# Design review of an antibody Fv against Helicobacter pylori HsdS

Target sequence, from the HsdS protein: MSEWQTFCLKDLGKIVGGATPPTNNPKNYGNKIAWITPKDLSTLQGRYIKKGSRSISRLGFKSCSCALLPKHAILFSSRAPIGYVAIAKKRLCTNQGFKSIIPNKKIYFEFLYYLLKYHKDNISNIGGGTTFKKFQGLL

Starting Fv, with heavy (HC) and light (LC) chains each numbered sequentially: VH: EVKLVESGEGLVKPGGSLKLSCAASGFDPLVLLQSWVRQTPEKRLDWVAYIKGNDMSKYYADTVKGRFTISRDNARNTLYLQMSSLKSEDTAMYYCTRRIYSTKTGYIEVWGTGTTVTVSS VL: DIVMTQSQKFMSTSVGDRVSVTCKASQNVNKYVAWYQQKSGQSPKVVIYSASTRQSGVPDRFTGSGSGTDFTLTISNVQSEDLAEYFCHQRYSTSRTFGGGTKLEIK

The two are predicted to dock like this:
């Protein structure tokens, strides 16, 4: 009934890390799968991203522990620097500088983007096990 | 700055229909268009309809329930109010509202300039 | 619906005075009350939210107080630009009802 809501990180969605394919094999890189780094977000205009400065091949994707994020997953940079936030415009993956959130079915993904963007200092340790960090979202 | 522009004003007869639109414009990164509020000629403020930001649930004032439908087009960043079975007491200035969240204060609420709906014979 | 009652429809004041506008909720709304200022010909503007928090840009002479069912907007050292209609608004429930308004006038 109350308009005010408090959220815990574990209740927002699945937290997913990224990876970097071994750079000593150039066949790991190509034009097949969008692969995002925090640097790609530093110049982003708006809140959506669909590609970075380079992509990885299917071989590159299989060569590391990358996960393929669905459309509307929320990218959150967790290092170098902490706090860039973007919405995946299509399926893509990230390097290890991210702790991204795949929203659960009950939460609207643009609300999740807002929540992360404006509470980034309170969520800098995102992706650690169960957490009871509380965020306020006024609906 | 972000601006909210309502449109769809009109003069309609009782029983008629009208659709209002509210668009957010500018370069601002996120606008959660959320609600319609109206002000009667007597200056009373009545809430009309509201979309919860987190789960997109829709809520209506009892006086409009079943007659009005709030909807949102996220691709166009546009909020709508479809009005039907209009009554003379629906005559008002209609405002859309939204929230802009701030890390210090929680949020700032912004209202548009309003669009007029007149229901009379 | 939660009824928000502003018992004074009109209040007269003079520049420099202190005035208090009251609002009663028909049930407990915690601190989820906002105060709006509406000047002639303009859209309403939030001046206080969460019962006592000033909106950015609102002068210190505006203070809000209360929780539960009884809420007060106080304007100290009233200025001519403060002459407006003031509405309380509850955000506790999804019904989001408003008070009937209190018009602040000179004399």
């Amino acid at each position: 009934m109350s308009e005010w809501q408090t959220f815990c990180l574990k209740d927002l969605g699945k937290i997913v890390g990224g990876a970097t394919p071994p750079t000593n094999n150039p066949k790991n890189y190509g034009n097949k799968i969008a692969w995002i780094t925090p640097k790609d977000l530093s110049t982003l205009q708006g809140r959506y991203i669909k590609k970075g400065s380079r992509s990885i091949s299917r071989l590159g994707f299989k060569s590391c522990s990358c996960a393929l994020l669905p459309k509307h997953a929320i990218l959150f940079s967790s290092r170098a620097p902490i706090g860039y936030v973007a919405i995946a415009k299509k399926r893509l993956c990230t390097n290890q500088g991210f702790k991204s959130i795949i929203p659960n079915k009950k939460i609207y993904f643009e609300f999740l983007y807002y929540l992360l963007k404006y509470h980034k200092d309170n969520i800098s340790n995102i992706g650690g096990g169960t957490t009871f960090k509380k965020f306020q979202g006024l609906l | 700055e972000v601006k909210l522009v309502e449109s769809g004003e009109g003069l309609v007869k009782p029983g008629g229909s009208l659709k209002l639109s509210c668009a957010a414009s500018g370069f601002d990164p996120l606008v959660l268009l959320q609600s319609w509020v109206r002000q009667t000629p007597e200056k009373r403020l009545d809430w009309v309809a509201y979309i919860k930001g987190n789960d997109m649930s829709k809520y209506y004032a009892d006086t409009v329930k079943g007659r009005f439908t709030i909807s949102r087009d996220n691709a166009r960043n546009t909020l709508y109010l479809q009005m039907s079975s209009l009554k003379s007491e629906d005559t008002a200035m209609y405002y859309c509202t939204r929230r802009i969240y701030s890390t210090k204060t929680g949020y700032i609420e912004v209202w548009g300039t309003g669009t007029t709906v007149t229901v009379s014979s | 619906d939660i009824v928000m009652t502003q018992s004074q429809k009109f209040m007269s004041t003079s520049v420099g005075d202190r005035v208090s506008v009251t609002c009663k909720a028909s049930q407990n709304v915690n601190k989820y009350v906002a105060w709006y200022q509406q000047k002639s010909g303009q859209s309403p503007k939030v001046v206080i939210y969460s019962a006592s928090t000033r909106q950015s840009g609102v002068p210190d002479r505006f203070t809000g107080s209360g929780s539960g069912t009884d809420f007060t907007l106080t304007i100290s050292n009233v200025q001519s630009e403060d002459l407006a209609e003031y509405f309380c608004h509850q955000r506790y429930s999804t019904s989001r009802t408003f008070g009937g308004g209190t018009k602040l006038e000179i004399k």

All structures and binding effects described here were predicted by computation, and none was measured experimentally.

## 1. LC R96→S

LC R96→S, in CDR-L3, was predicted to be highly unfavorable for binding. The arginine had formed a salt bridge with target E3, which a short, uncharged serine could not reproduce. The mutant could not be placed reliably on the target, so loss of that charge pair was only a likely explanation. The starting design remained the parent sequence.

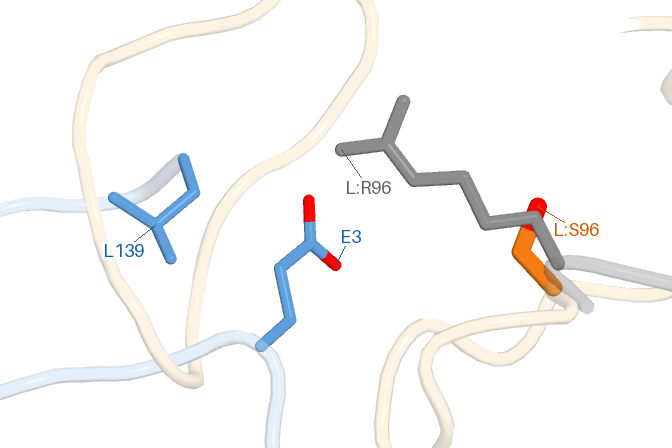
LC R96→S overlaid on the parent pose, with the old side chain in gray, the new one in orange and target E3 and L139 in blue. The close-ups each come from a single predicted structure, whose polar contacts are dashed; the discussion ignores those that don't recur across predictions.

## 2. HC R99→G

Predicted affinity fell sharply from that of the parent sequence after HC R99→G in CDR-H3. This arginine had paired with target E3, hydrogen-bonded to the backbone of target L138 and L139, and rested against L138. Glycine has no side chain to do any of this, which probably explained the loss, although the mutant gave no dependable pose. The arginine was kept.

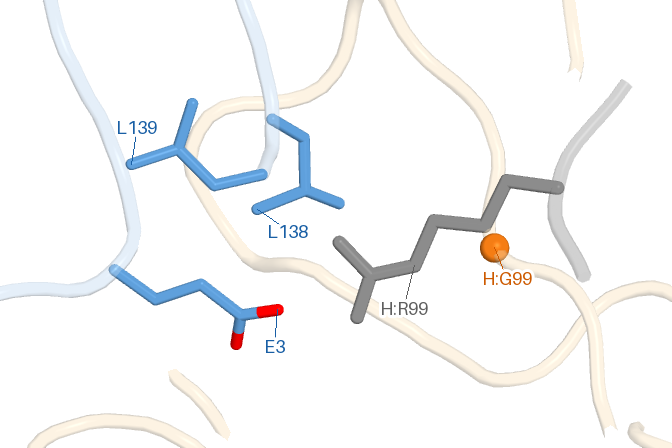
HC R99→G overlaid on the parent pose, beside target E3, L138 and L139.

## 3. LC Y92→S

Relative to the parent sequence, LC Y92→S in CDR-L3 strengthened the modelled association with the target. The tyrosine had shared a main-chain hydrogen bond with target E3, whereas the serine made no lasting contact, and the Fv shifted on the target. HC L30 left target Y113 and gained F111 and Y118, HC L32 met target L138, and HC K52 and N54 lost their packing against target L139.

The benefit may therefore have been indirect, arising from a pose that seated the CDR-H1 leucines better among hydrophobic side chains. This mutant became the parent sequence.

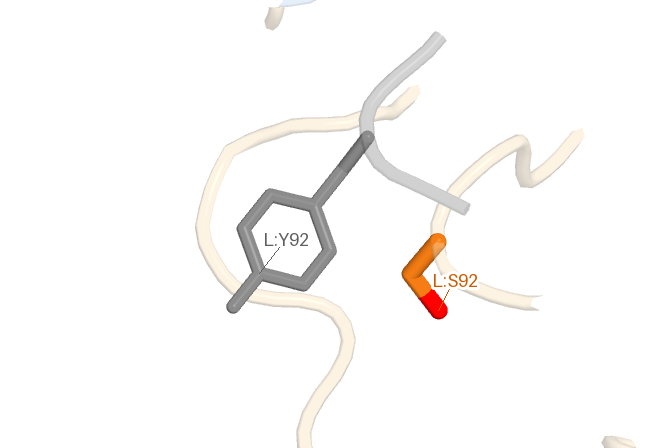
LC Y92→S, with no target residue near enough to be shown.

## 4. HC D55→R

HC D55→R, in CDR-H2, was computed to be strongly unfavorable for binding. The aspartate had only grazed target K106 and Y108, while the arginine lay against K106. Exchanging a negative charge for a positive one beside a lysine plausibly turned attraction into repulsion, outweighing the closer packing. The replacement was dropped.

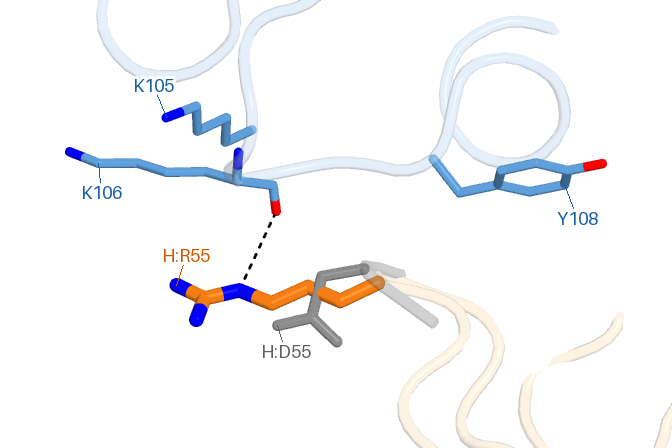
HC D55→R near target K105, K106 and Y108.

## 5. HC D28→Y

Expected affinity stayed near that of the parent sequence following HC D28→Y in CDR-H1. The aspartate had made a salt bridge with target R47 and a hydrogen bond to target Y114, and the tyrosine found no consistent partner. Elsewhere, HC P29 settled against target Y118 and framework residue HC R72 gained a hydrogen bond to target Y108, which may have offset the losses. The parent sequence was unchanged.

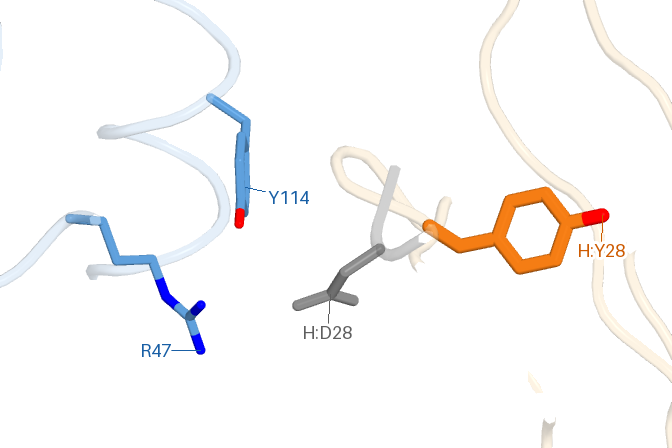
HC D28→Y with target R47 and Y114.

## 6. HC P29→Y

Compared with the parent sequence, HC P29→Y in CDR-H1 strengthened the predicted association. Proline and tyrosine both made only glancing contact with target Y114 and Y118, so direct packing did not explain the gain. New hydrogen bonds appeared elsewhere, from HC R72 to target Y108 and between the HC Y101 backbone and target Y118. Removing proline's backbone constraint may have let the loop and its neighbors settle differently. The replacement was carried forward alongside LC S92.

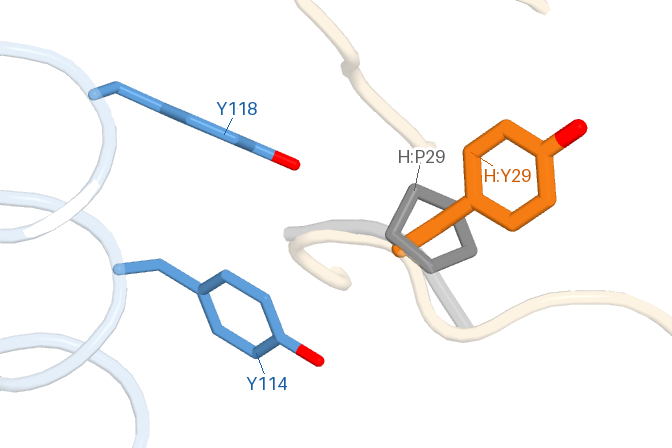
HC P29→Y beside target Y114 and Y118.

## 7. HC R99→F

HC R99→F was very unfavorable for predicted binding. In this parent sequence the arginine's contacts had narrowed to a hydrogen bond with the backbone of target L139. Phenylalanine offers bulk but neither charge nor a side-chain donor, and no reliable complex emerged. Together with the glycine mutant, this suggested that the position depended on arginine's polar chemistry more than on its size. HC R99 stayed.

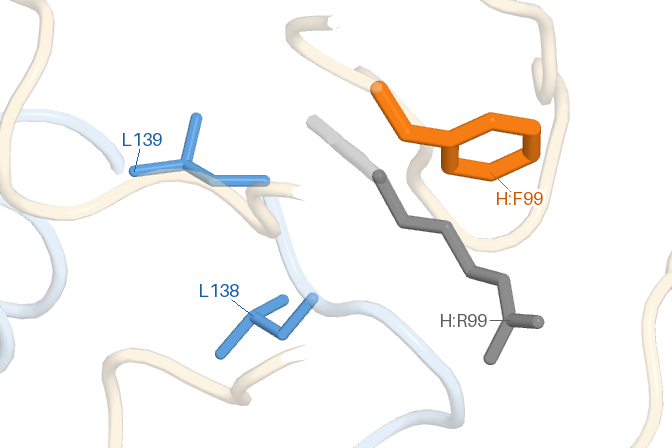
HC R99→F near target L138 and L139.

## 8. HC D55→L

Computed affinity decreased after HC D55→L, with the parent sequence as reference. Leucine packed against target K106, which the aspartate had only brushed. The HC D28 backbone gained a hydrogen bond to target Y118, but HC Y101 lost both its bond and its packing there, and HC R72 lost its bond to target Y108. Since a neutral residue also did harm, losing the negative charge seemed costly even without an added positive one. The mutant was set aside.

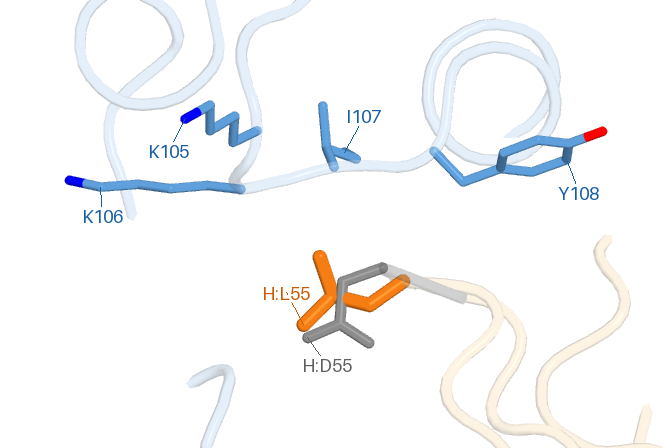
HC D55→L with target K105, K106, I107 and Y108.

## 9. HC R99→H and HC S102→P

Relative to the parent sequence, HC R99→H with HC S102→P greatly weakened the modelled association. The arginine had bonded to the backbone of target L139, and the serine had lain at the edge of target Y118. The mutant's pose was too uncertain to assign new contacts. Histidine is shorter than arginine and mostly uncharged, and proline could have distorted CDR-H3. Earlier results made HC position 99 a reasonable suspect, but the two effects could not be separated. Neither replacement was kept.

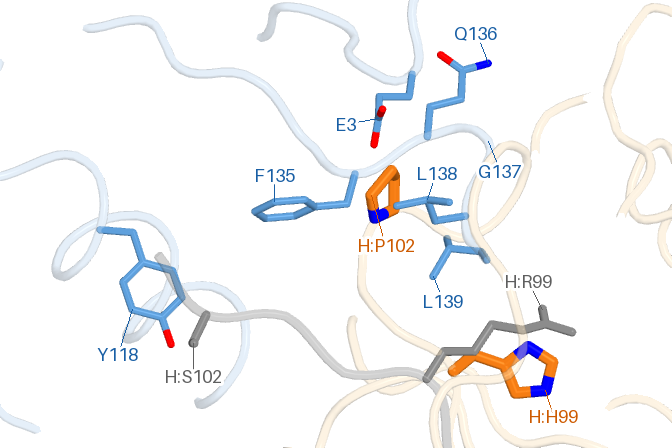
HC R99→H and HC S102→P overlaid on the parent pose, with target E3, Y118 and F135 through L139.

## 10. HC D55→F

HC D55→F was predicted to be severely unfavorable for binding. The aspartate had sat just within reach of target K106 and Y108, and with phenylalanine the Fv had no well-defined placement. Basic, aliphatic and aromatic replacements had now all fared worse, consistent with a preference for a small acidic residue near the target lysine. All were also larger than aspartate, so charge and size remained entangled. The parent sequence stood.

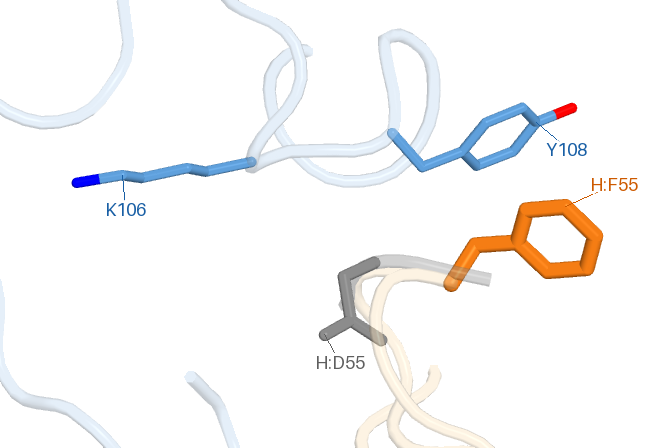
HC D55→F beside target K106 and Y108.

## 11. HC D28→Q and LC S50→F

Predicted affinity dropped below that of the parent sequence following HC D28→Q together with LC S50→F. The glutamine lost the aspartate's salt bridge to target R47 and formed nothing stable instead. In CDR-L2, the serine had skimmed target L138, whereas the phenylalanine lay against target E3. HC Y101 gained packing with target W4 but lost its backbone hydrogen bond to target Y118.

An aromatic ring is a poor partner for a carboxylate, and losing HC D28 had been tolerated once before. That result involved another residue and an earlier parent sequence, however, so neither replacement could be blamed alone. Both were discarded.

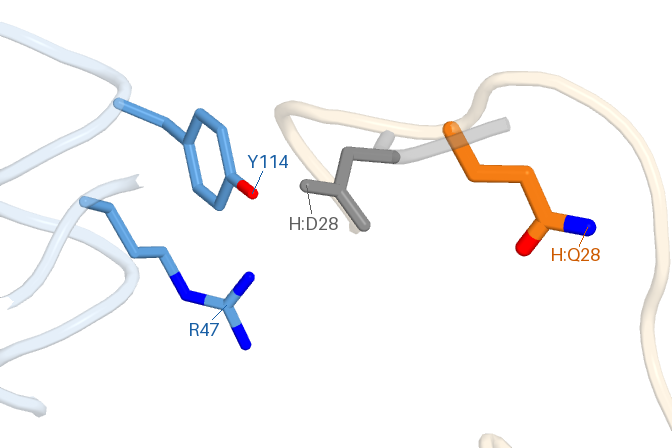
HC D28→Q with target R47 and Y114.

## 12. LC Y32→L

Against the parent sequence, LC Y32→L in CDR-L1 did not appreciably alter the computed association. The tyrosine had rested on target G137, and the smaller leucine scarcely reached it. That contact apparently contributed little in this pose. With no clear gain, the tyrosine was retained.

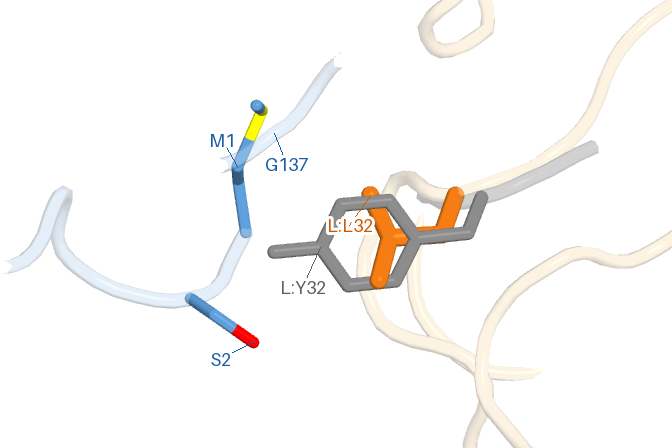
LC Y32→L near target M1, S2 and G137.

## 13. HC N54→V and HC R99→F

HC N54→V combined with HC R99→F was highly unfavorable for modelled binding. In CDR-H2, valine preserved the asparagine's main-chain hydrogen bond with target Y108 and its packing against F111, and added contact with target L138 and L139. The phenylalanine lost the arginine's bond to the target L139 backbone and held no persistent contact. The pose shifted, breaking the hydrogen bonds from HC R72 to target Y108 and from HC Y101 to target Y118, and separating HC Y101 from target F135.

HC R99→F alone had already caused a large predicted loss in the same parent sequence, so this result said little about the valine. Neither replacement was adopted.

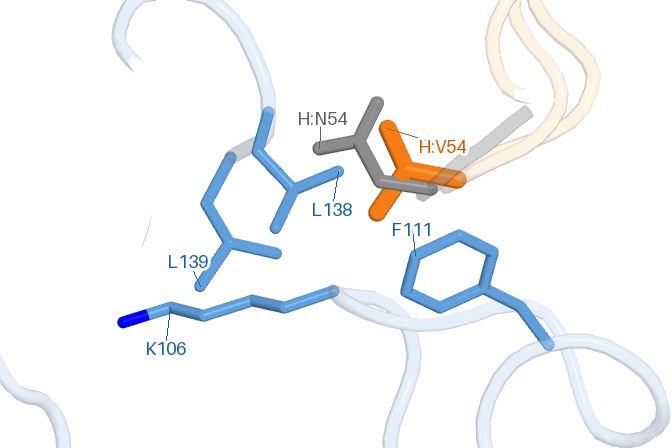
HC N54→V among target K106, F111, L138 and L139.

## 14. HC G53→Y

Expected affinity declined from that of the parent sequence after HC G53→Y in CDR-H2. Despite its size, the tyrosine touched target Y108 and F111 as lightly as the glycine had, and the HC Y101 backbone lost its hydrogen bond to target Y118. The local contacts offered no clear explanation, though the loop may have relied on glycine's conformational freedom. The glycine was kept.

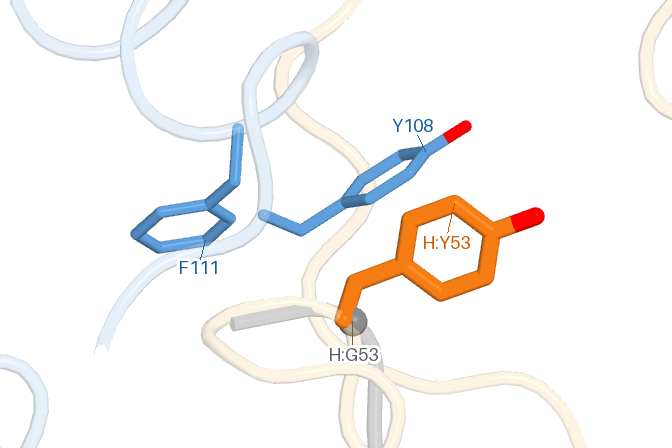
HC G53→Y beside target Y108 and F111.

## 15. HC Q34→M and HC N54→F

Relative to the parent sequence, HC Q34→M with HC N54→F strengthened the predicted association. Neither glutamine nor methionine at HC position 34, in CDR-H1, engaged the target consistently. The phenylalanine kept the main-chain hydrogen bond with target Y108 and extended the asparagine's packing from target F111 to F7, I107 and L138 as well. HC Y107 left target L138 to pack against Q136 and bond to its backbone, LC Y32 moved from target G137 to L139, and HC L32 lost contact with target L139.

An aromatic ring filling a hydrophobic pocket was the most visible explanation, but neither replacement was tested alone, and methionine could have helped from within the Fv. Both were carried forward.

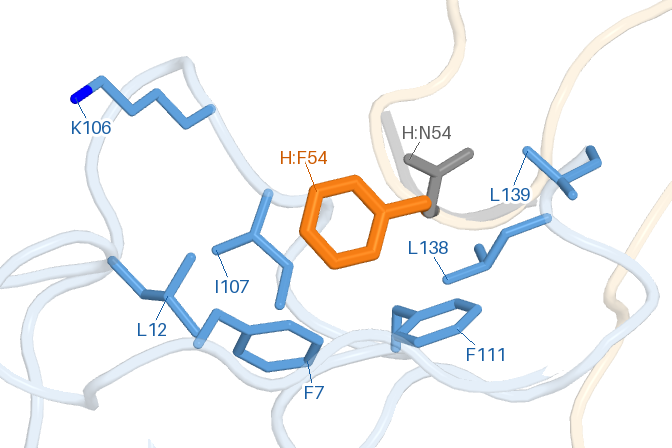
HC N54→F among target F7, L12, I107, F111, L138 and L139.

## The final design and what the target favored

Mutant 15 was the best design overall, combining LC Y92→S with HC P29→Y, Q34→M and N54→F. Its predicted binding was far better than that of the starting Fv, and its interface was modelled with confidence.

Final sequence: VH: EVKLVESGEGLVKPGGSLKLSCAASGFDYLVLLMSWVRQTPEKRLDWVAYIKGFDMSKYYADTVKGRFTISRDNARNTLYLQMSSLKSEDTAMYYCTRRIYSTKTGYIEVWGTGTTVTVSS VL: DIVMTQSQKFMSTSVGDRVSVTCKASQNVNKYVAWYQQKSGQSPKVVIYSASTRQSGVPDRFTGSGSGTDFTLTISNVQSEDLAEYFCHQRSSTSRTFGGGTKLEIK

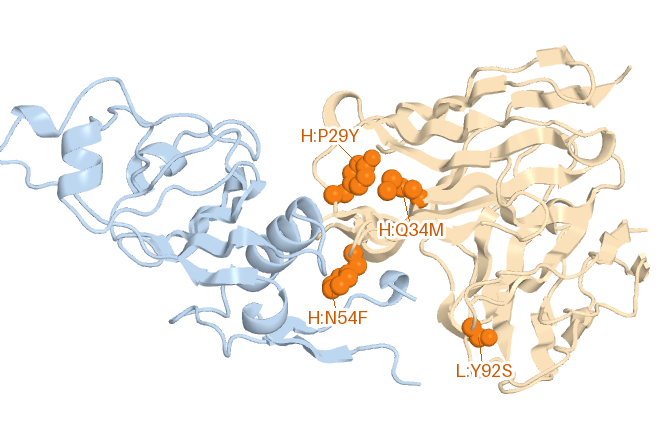
The final complex, with the target in pale blue, the Fv in pale orange and side chains that differ from the start as orange spheres.

The predictions favored a hydrophobic center supplied by the heavy chain. An aromatic residue at HC 54 sat among target F7, I107, F111 and L138 while its backbone paired with target Y108. Leucines at HC 30 and 32 covered target F111 and F135, and tyrosines at HC 101 and 107 together spanned target Y118, F135 and Q136. Polar contacts surrounded this center: HC D28 with target Y114 and K117, the HC Y29 backbone with target Y114, HC R72 with target Y108, HC N74 with target Y48 and E110, LC S50 with target Q136, and LC R96 with the target L139 backbone. Several of these positions were never varied, so their importance was inferred from structure alone.

The comparisons also favored arginine at LC 96 and HC 99, aspartate at HC 55, glycine at HC 53, serine over tyrosine at LC 92, and tyrosine over proline at HC 29. HC G53, D55 and R99 were not among the final interface contacts, yet every mutant that replaced one of them lost predicted affinity. The changes to avoid, on these predictions, were removing either arginine, adding bulk at HC 53, and placing a large basic or hydrophobic side chain at HC 55 beside target K106.